Q: The target is a thermostable hemolysin from Limnobacter, or possibly one domain of it: MKPFQYHTRQQPTGSLPVIQEPCAEAKIRQFIADTFQHHYGATIESYCDRLIGVCSPQGSMLAAAGYNLAEDGPLFLEQYLDMPLEQQIQQQLGLEIARSEIAEVGNLAALQAGGARMLIEMMTQRLHQEGRRWVAFTATKSLINSFHRMGLSPVILAPAKPERVKNPKAWGSYYQQNPHVAIGDIQLGHARLGGQQ

The starting binder is a nanobody: EVQLVESGGGLVQAGGSLRLSCAASGSDTDPVYSRWYRQAPGKQRELVASIWRSGFINYVDSVKGRFTISRDNAENTLYLQMNSLKPEDTAVYYCWDFYLDGGRRKYWGQGTQVTVSS

Predicted complex (target, then binder):
Amino acid sequence: MKPFQYHTRQQPTGSLPVIQEPCAEAKIRQFIADTFQHHYGATIESYCDRLIGVCSPQGSMLAAAGYNLAEDGPLFLEQYLDMPLEQQIQQQLGLEIARSEIAEVGNLAALQAGGARMLIEMMTQRLHQEGRRWVAFTATKSLINSFHRMGLSPVILAPAKPERVKNPKAWGSYYQQNPHVAIGDIQLGHARLGGQQ
Amino acid sequence: EVQLVESGGGLVQAGGSLRLSCAASGSDTDPVYSRWYRQAPGKQRELVASIWRSGFINYVDSVKGRFTISRDNAENTLYLQMNSLKPEDTAVYYCWDFYLDGGRRKYWGQGTQVTVSS
């Protein structure tokens, strides 16, 4: 999968945009791997089907993430659940949704908080443009708090327990952060992030 | 790499039973999700049943109560027990496995013919 890269803070006049040129997938993969190794001592064993990188105008990568479409098959985070994600959502929230409405975001890597916010805004806009209604992800409390500071209120569905994955050692210290499976409403997120700007 | 080989198809009279098997061979044969599909002549391939590694199972309405999907992890084999067979069940049956290790990898079997005569 080739990375998608579309992000601009360009104003109509007087400023240069943050230009995101297509990044080579190998660069995106390496950035994700280096970031996870640095933060968790983790080794990346799989990447999402689609990878996106955010670069500075000088070409330095600031953040990267991947996403999977639920209509294409099982999501990585569904290993933490006892049923398909749409069934978990139906039982917990009373919502009947199709897998075509759901995207999973994973492999989230950023050098600093500004990059993470930029990536979240870009991913929300990208998924909204693709017509996805729900984003699913695995998040630590720190990431959940970041969503709250951005005016977003993800719904927690389940703990992401290490015994649910095949090789939890590859994740280093990640599970010590007590991650949880969460979902967000992309339409609400897009309105709050893009409509306010 | 994984190879899937179906067996157990054949000709059976309406009301009868068959058990399909799908043997997985190769390295790392621990799928997170397995399915049986079928394709009748002139029709699109359709889902029949699915089983998650967790044990969660789904069936299409037309086979509920008649078909049972199961997996023997020790033998790396997916099964479909088909009871109370009807002529409408006539199709080529395919197994399908999905793996999350080493990327999101999907494998199809070659198919096995099931023919239900009245």
């Amino acid at each position: 999968m080739k990375p998608f890269q579309y992000h601009t803070r360009q104003q109509p006049t007087g400023s240069l945009p943050v230009i995101q040129e297509p990044c080579a997938e190998a660069k995106i993969r390496q950035f994700i791997a280096d970031t996870f190794q640095h933060h968790y001592g983790a080794t990346i064993e799989s990447y999402c089907d689609r990878l996106i990188g955010v670069c500075s105008p000088q070409g330095s990568m600031l953040a990267a993430a991947g996403y999977n479409l639920a209509e294409d098959g099982p999501l990585f985070l569904e290993q933490y659940l006892d049923m398909p994600l749409e069934q978990q959502i139906q039982q917990q929230l009373g919502l009947e949704i199709a897998r075509s409405e759901i995207a999973e975001v994973g492999n989230l890597a950023a050098l600093q908080a500004g990059g993470a916010r930029m990536l979240i805004e870009m991913m929300t806009q990208r998924l909204h443009q693709e017509g996805r209604r729900w984003v699913a992800f695995t998040a630590t409390k720190s990431l959940i708090n970041s969503f709250h500071r951005m005016g977003l209120s993800p719904v927690i569905l389940a703990p992401a327990k290490p015994e649910r994955v095949k090789n939890p050692k590859a994740w280093g210290s990640y599970y010590q952060q007590n991650p949880h499976v969460a979902i967000g409403d992309i339409q609400l997120g897009h309105a709050r992030l893009g409509g306010q700007q | 790499e994984v190879q899937l080989v179906e067996s157990g198809g054949g000709l059976v009279q309406a009301g009868g039973s068959l058990r399909l098997s799908c043997a997985a061979s190769g390295s790392d044969t621990d799928p997170v999700y397995s399915r049986w599909y079928r394709q009748a002549p002139g029709k699109q391939r359709e889902l029949v049943a699915s089983i998650w590694r967790s044990g969660f199972i789904n069936y299409v309405d037309s086979v509920k109560g008649r078909f049972t999907i199961s997996r023997d992890n020790a033998e790396n084999t997916l099964y479909l027990q088909m009871n109370s067979l009807k002529p409408e069940d006539t199709a080529v049956y395919y197994c399908w496995d999905f793996y999350l290790d080493g990327g999101r990898r999907k494998y199809w079997g070659q198919g096995t013919q099931v023919t239900v005569s009245s």

Where does it sit?

A: It covers the target loop from Asp72 to Leu75 and the neighbouring Phe76, Glu78 and Gln79, reaching out to target Asp49, Pro84 and Lys166. Numbering runs sequentially along each chain, without an antibody scheme. All structures and outcomes here are computed rather than measured.

Q: In the binder's CDR1, Asp28 only grazes target Lys166. What does aspartate 28 to threonine do?

A: Predicted binding is much weaker, and the variant has no reliable pose. Losing a negative charge near the lysine may matter, but so faint a contact hardly explains the drop.

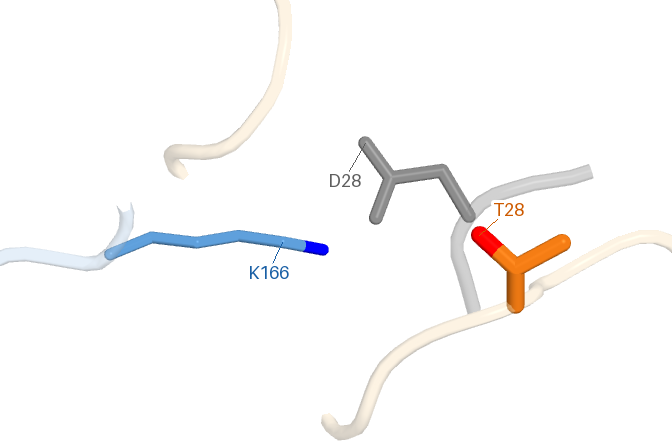
Aspartate 28 to threonine beside target Lys166, with the old side chain gray, the new one orange and the target blue. These views use one predicted model apiece and draw its polar contacts as dashes; only those that persist from model to model count as bonds in the text.

Q: Phe98 in CDR3 rests on target Gly73 and Pro74. What about phenylalanine 98 to lysine?

A: The predicted effect is strongly negative, with no dependable placement. A flexible, charged chain is probably a poor substitute for a flat ring against this loop.

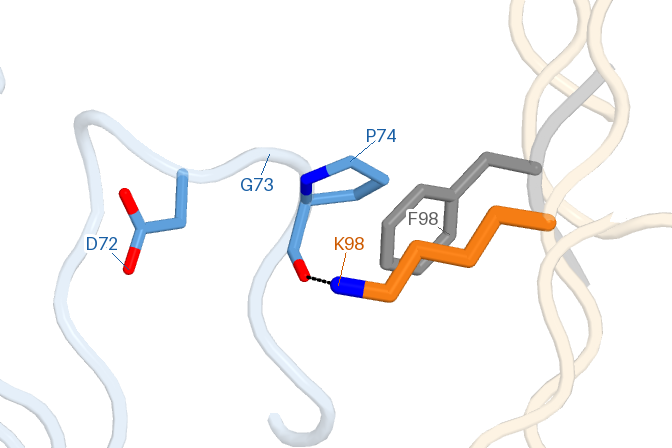
Phenylalanine 98 to lysine, with target Asp72, Gly73 and Pro74.

Q: And phenylalanine 98 to tryptophan, at that same contact?

A: Predicted binding is weaker than the parent's. The pose is uncertain, but the larger ring may not fit.

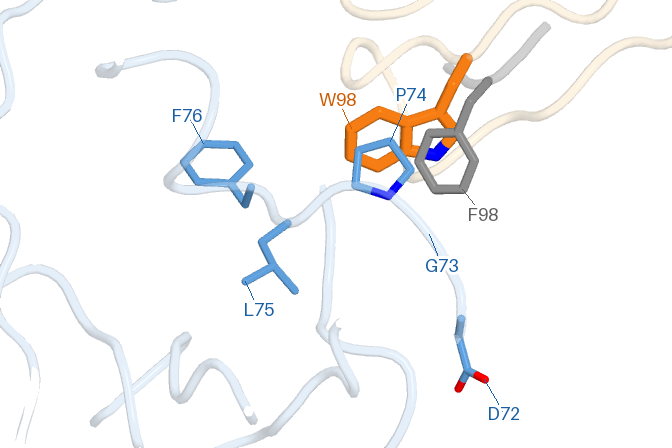
Phenylalanine 98 to tryptophan, with target Asp72 through Phe76.

Q: Arg104 in CDR3 lies against target Asp49 and Asn68, forming a salt bridge to the aspartate and a hydrogen bond to the Pro74 backbone. How does arginine 104 to asparagine fare?

A: It has a large negative predicted effect, and no clear pose emerges. Short, neutral asparagine presumably cannot span those partners.

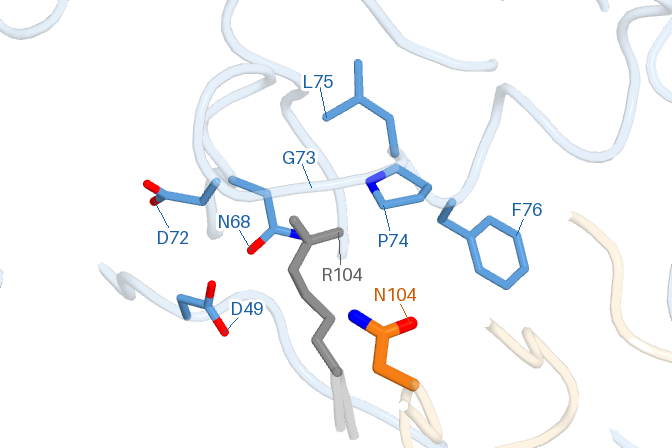
Arginine 104 to asparagine, with target Asp49, Asn68 and Pro74.

Q: What about arginine 104 to valine, among the same partners?

A: Predicted binding is far weaker, again without a trustworthy pose. Valine's side chain offers neither charge nor hydrogen bonds, which likely accounts for it.

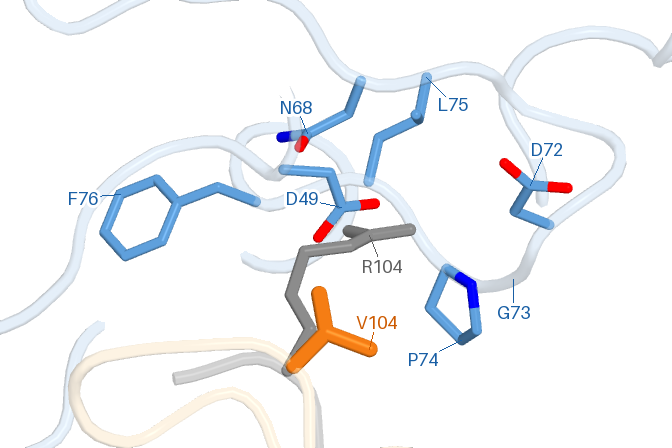
Arginine 104 to valine, laid onto the parent's pose, with target Asp49, Asn68 and Pro74.

Q: Asn58 in CDR2 makes no lasting target contact. What follows from asparagine 58 to serine?

A: The predicted effect is negative, and the placement becomes uncertain. The contacts do not explain why.

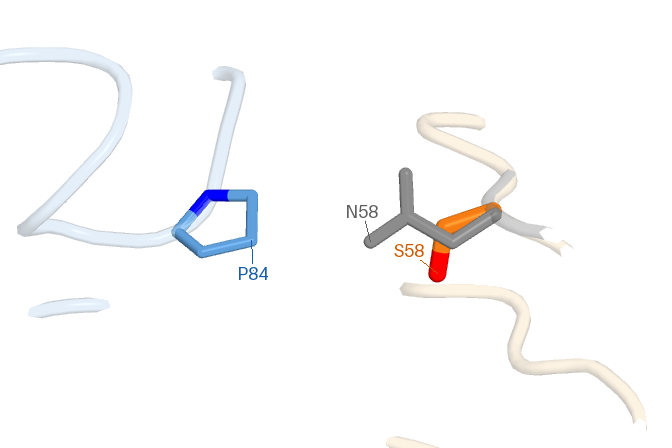
Asparagine 58 to serine, with target Pro84.

Q: Trp96 in CDR3 just brushes target Pro74. What does tryptophan 96 to phenylalanine do?

A: Predicted binding is weaker, so the starting design remains the parent. There is no reliable pose to inspect; the tryptophan may support the binder's own loops.

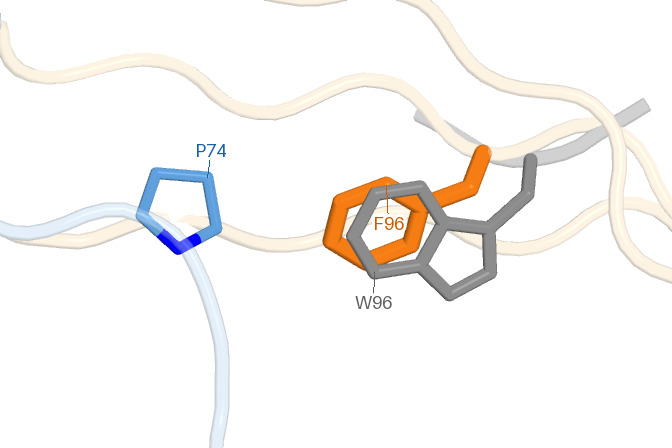
Tryptophan 96 to phenylalanine, with target Pro74.

Q: Val32 in CDR1 touches target Pro74 and Gln79. What about valine 32 to phenylalanine?

A: Predicted binding is stronger, and this variant becomes the parent. The ring keeps both contacts and adds target Glu78, probably filling space that valine leaves open. Elsewhere, binder Asp30 now meets target Lys166, binder Arg53 brings a like charge near that lysine, and binder Lys106 loses its hydrogen bond to the target Asp72 backbone.

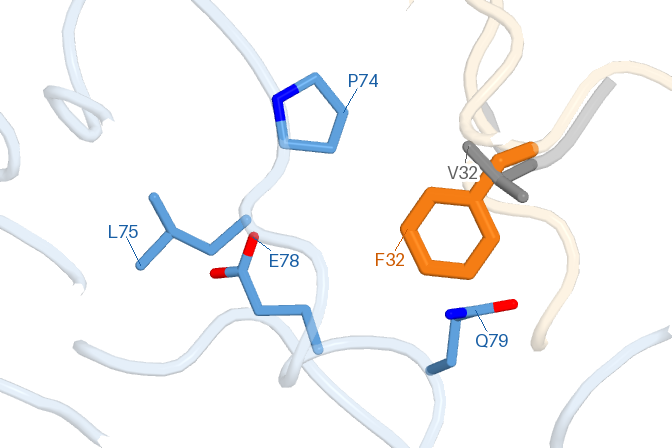
Valine 32 to phenylalanine, with target Pro74, Glu78 and Gln79.

Q: With that ring against target Pro74, Glu78 and Gln79, how does phenylalanine 32 to tryptophan compare?

A: The predicted effect is strongly negative. No convincing pose remains, suggesting that the double ring exceeds the available room.

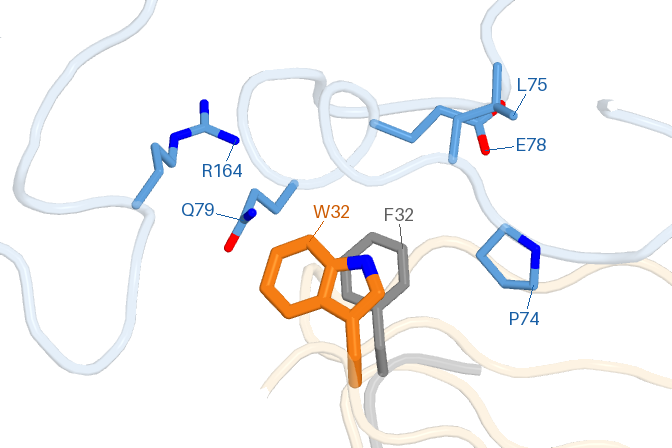
Phenylalanine 32 to tryptophan, with target Pro74, Glu78 and Gln79.

Q: In this parent, binder Arg104 keeps its earlier contacts and also hydrogen-bonds to target Asn68. What does arginine 104 to tyrosine do?

A: It makes predicted binding much weaker. Tyrosine retains only the hydrogen bond to Asn68, which apparently cannot replace the packing, the Asp49 salt bridge and the bond to the target backbone.

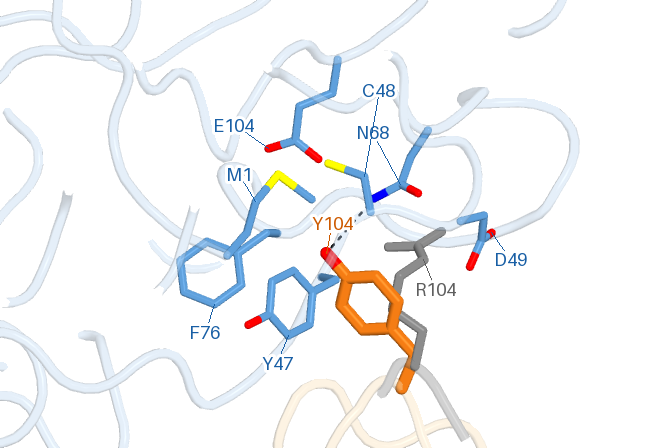
Arginine 104 to tyrosine, with target Tyr47, Asp49, Asn68 and Phe76.

Q: And arginine 104 to glutamine, in the same network?

A: The predicted effect is large and negative, with the pose unresolved. Glutamine can donate hydrogen bonds, so the site seems to need arginine's charge and reach as well.

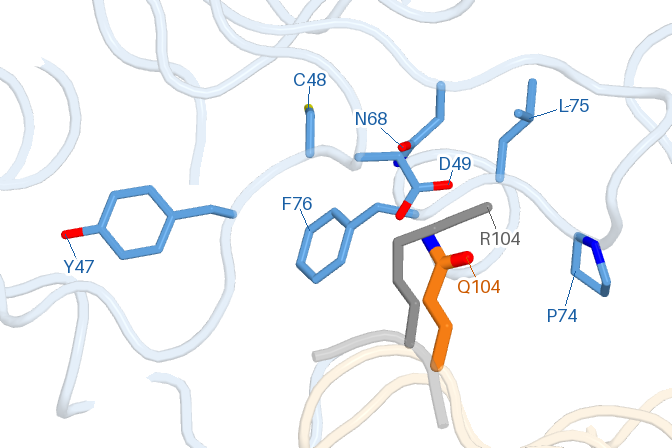
Arginine 104 to glutamine, with target Asp49, Asn68 and Pro74.

Q: Asp101 in CDR3 has only a glancing contact with target Lys166 in this parent. What about aspartate 101 to alanine?

A: Predicted binding is about the same, and the parent is kept. Alanine also just skims the lysine, suggesting that this charge contributes little here.

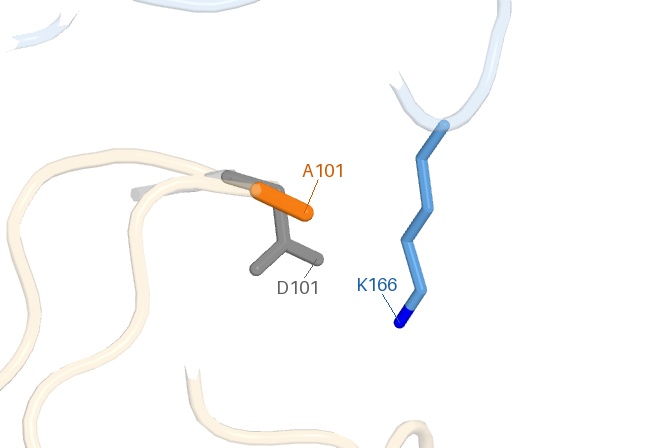
Aspartate 101 to alanine, with target Lys166.

Q: Tyr33 in CDR1 leans on target Pro74. How does tyrosine 33 to glutamate fare?

A: The predicted effect is positive, and the mutation joins Phe32 in the parent. Glutamate still touches Pro74, while binder Leu100 gains contact with target Leu75 and binder Trp52 loses contact with Pro74. A slimmer side chain may let the loops settle better; no salt bridge appears to account for the gain.

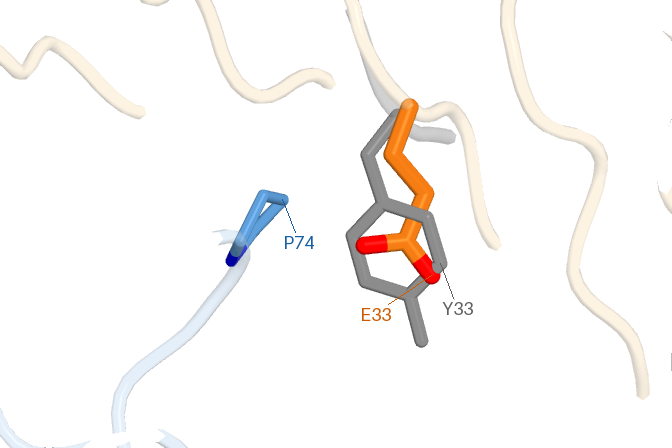
Tyrosine 33 to glutamate, with target Pro74.

Q: Leu100 in CDR3 now sits against target Pro74, Leu75, Phe76 and Gln79. What does leucine 100 to valine do?

A: The predicted effect is roughly neutral, so leucine stays. Valine keeps Pro74 and Gln79 but loses Leu75 and Phe76, which suggests those contacts add little.

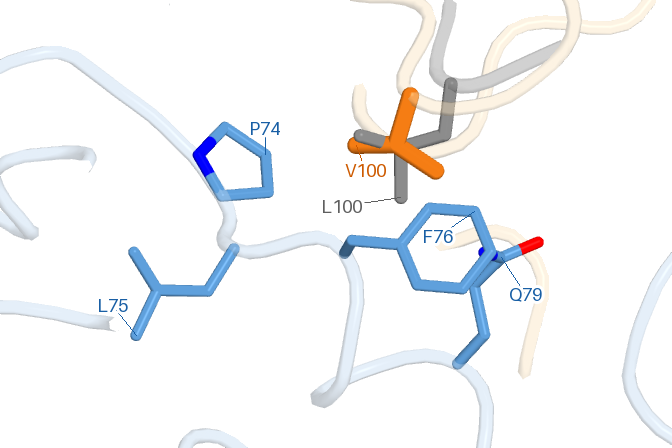
Leucine 100 to valine, with target Pro74, Leu75, Phe76 and Gln79.

Q: Binder Phe98 still covers target Gly73 and Pro74. What about phenylalanine 98 to tyrosine?

A: Predicted binding is weaker. Tyrosine keeps both contacts and even adds a hydrogen bond to the Pro74 backbone, so the contacts alone do not explain it. Stripping water from the hydroxyl may cost more than the bond returns.

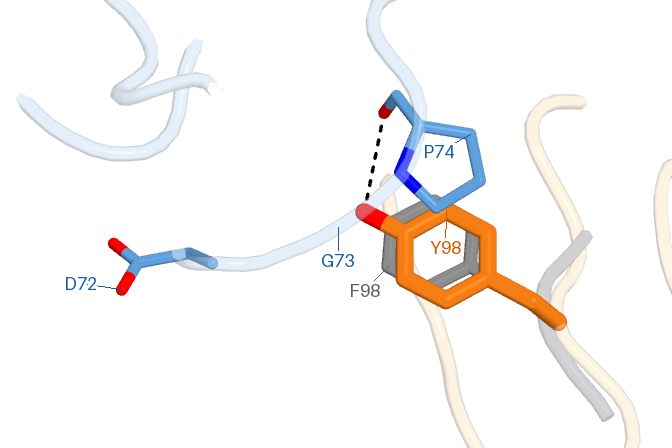
Phenylalanine 98 to tyrosine, with target Asp72, Gly73 and Pro74.

Q: Trp52 in CDR2 lies against target Glu78, Met83 and Pro84. What happens with tryptophan 52 to arginine?

A: Predicted binding is stronger, making this the new parent. Arginine keeps the Pro84 contact and forms a salt bridge with Glu78. That pairing probably outweighs both losing Met83 and approaching the like charge of target Arg99.

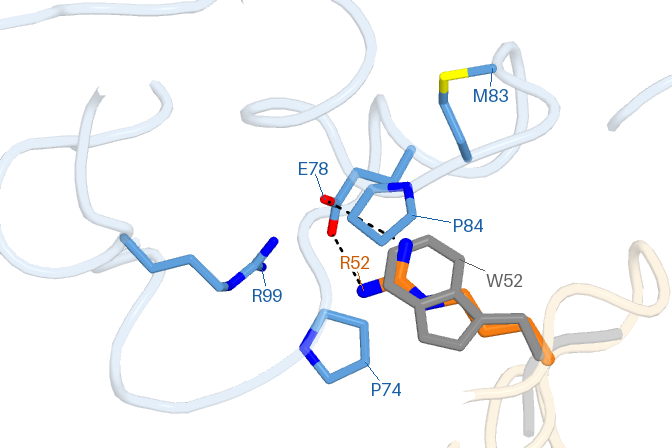
Tryptophan 52 to arginine, with target Glu78, Met83, Pro84 and Arg99.

Q: Binder Glu33 touches target Pro74. How does glutamate 33 to tryptophan compare?

A: The predicted effect is strongly negative. Tryptophan still meets Pro74, but the backbone hydrogen bond between binder Gly103 and target Glu45 disappears. Bulk here may displace CDR3, consistent with glutamate also outperforming tyrosine.

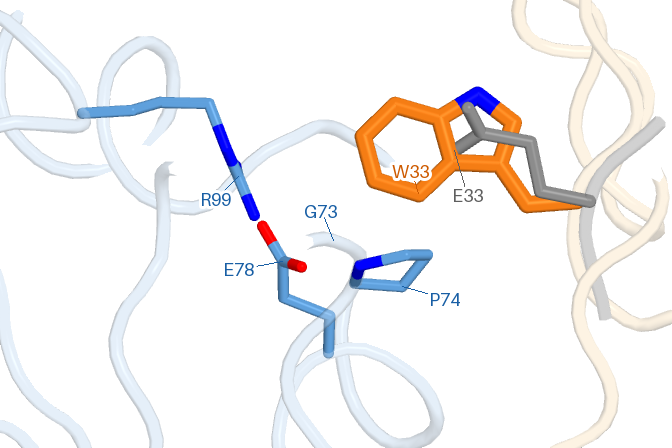
Glutamate 33 to tryptophan, with target Gly73, Pro74, Glu78 and Arg99.

Q: Binder Phe32 contacts target Pro74, Glu78 and Gln79. What does phenylalanine 32 to lysine do?

A: Predicted binding is weaker, and the parent stands. Lysine keeps only Pro74, and binder Asp28 and Asp30 lose interactions with target Lys166. Binder Arg35 gains a hydrogen bond to the target Glu71 backbone and binder Arg52 reaches Pro74, but these apparently do not make up for the ring.

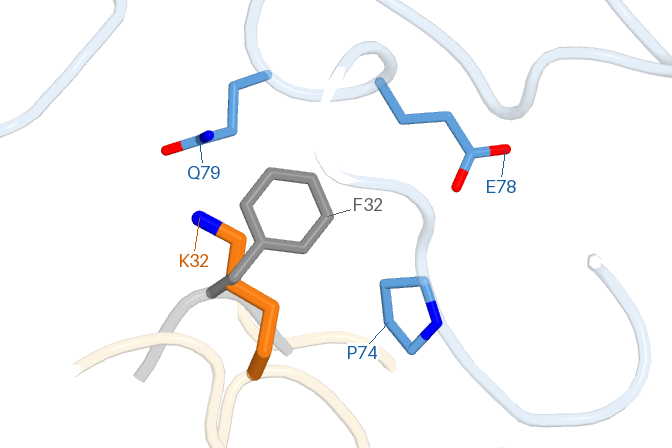
Phenylalanine 32 to lysine, with target Pro74, Glu78 and Gln79.

Q: Which design comes out best overall?

A: The one combining valine 32 to phenylalanine, tyrosine 33 to glutamate and tryptophan 52 to arginine. Its predicted binding is far stronger than the starting design's, and its interface is modelled with confidence. Its sequence is: EVQLVESGGGLVQAGGSLRLSCAASGSDTDPFESRWYRQAPGKQRELVASIRRSGFINYVDSVKGRFTISRDNAENTLYLQMNSLKPEDTAVYYCWDFYLDGGRRKYWGQGTQVTVSS

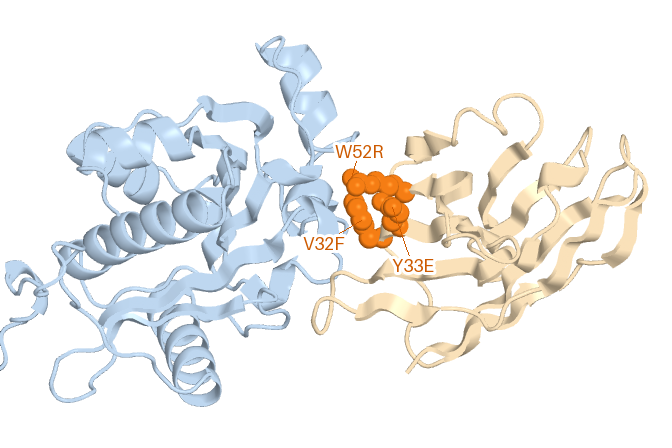
The whole final complex, with the target pale blue, the binder pale orange and the side chains that differ from the start as orange spheres.

Q: What does this target want from a binder?

A: The predictions favor closely fitted packing around target Pro74, flanked by complementary charges. On the binder, that means phenylalanine at 32 and 98, glutamate rather than a large ring at 33, and arginines at 52 and 104 to pair with target Glu78 and Asp49. Binder Phe56 covers target Met83, Pro84 and Gln87, though no variant tests it.

Binder Asp28, Asp30 and Asp101 all pair with target Lys166 in the final model. The predictions favor keeping Asp28, while earlier parents tolerate alanine at 101 or valine at 100. They disfavor tryptophan at 32, 33 or 98, lysine in place of either central phenylalanine, tyrosine at 98, and every neutral replacement tried at 104. They also favor leaving binder Asn58 and Trp96 alone, however little these touch the target.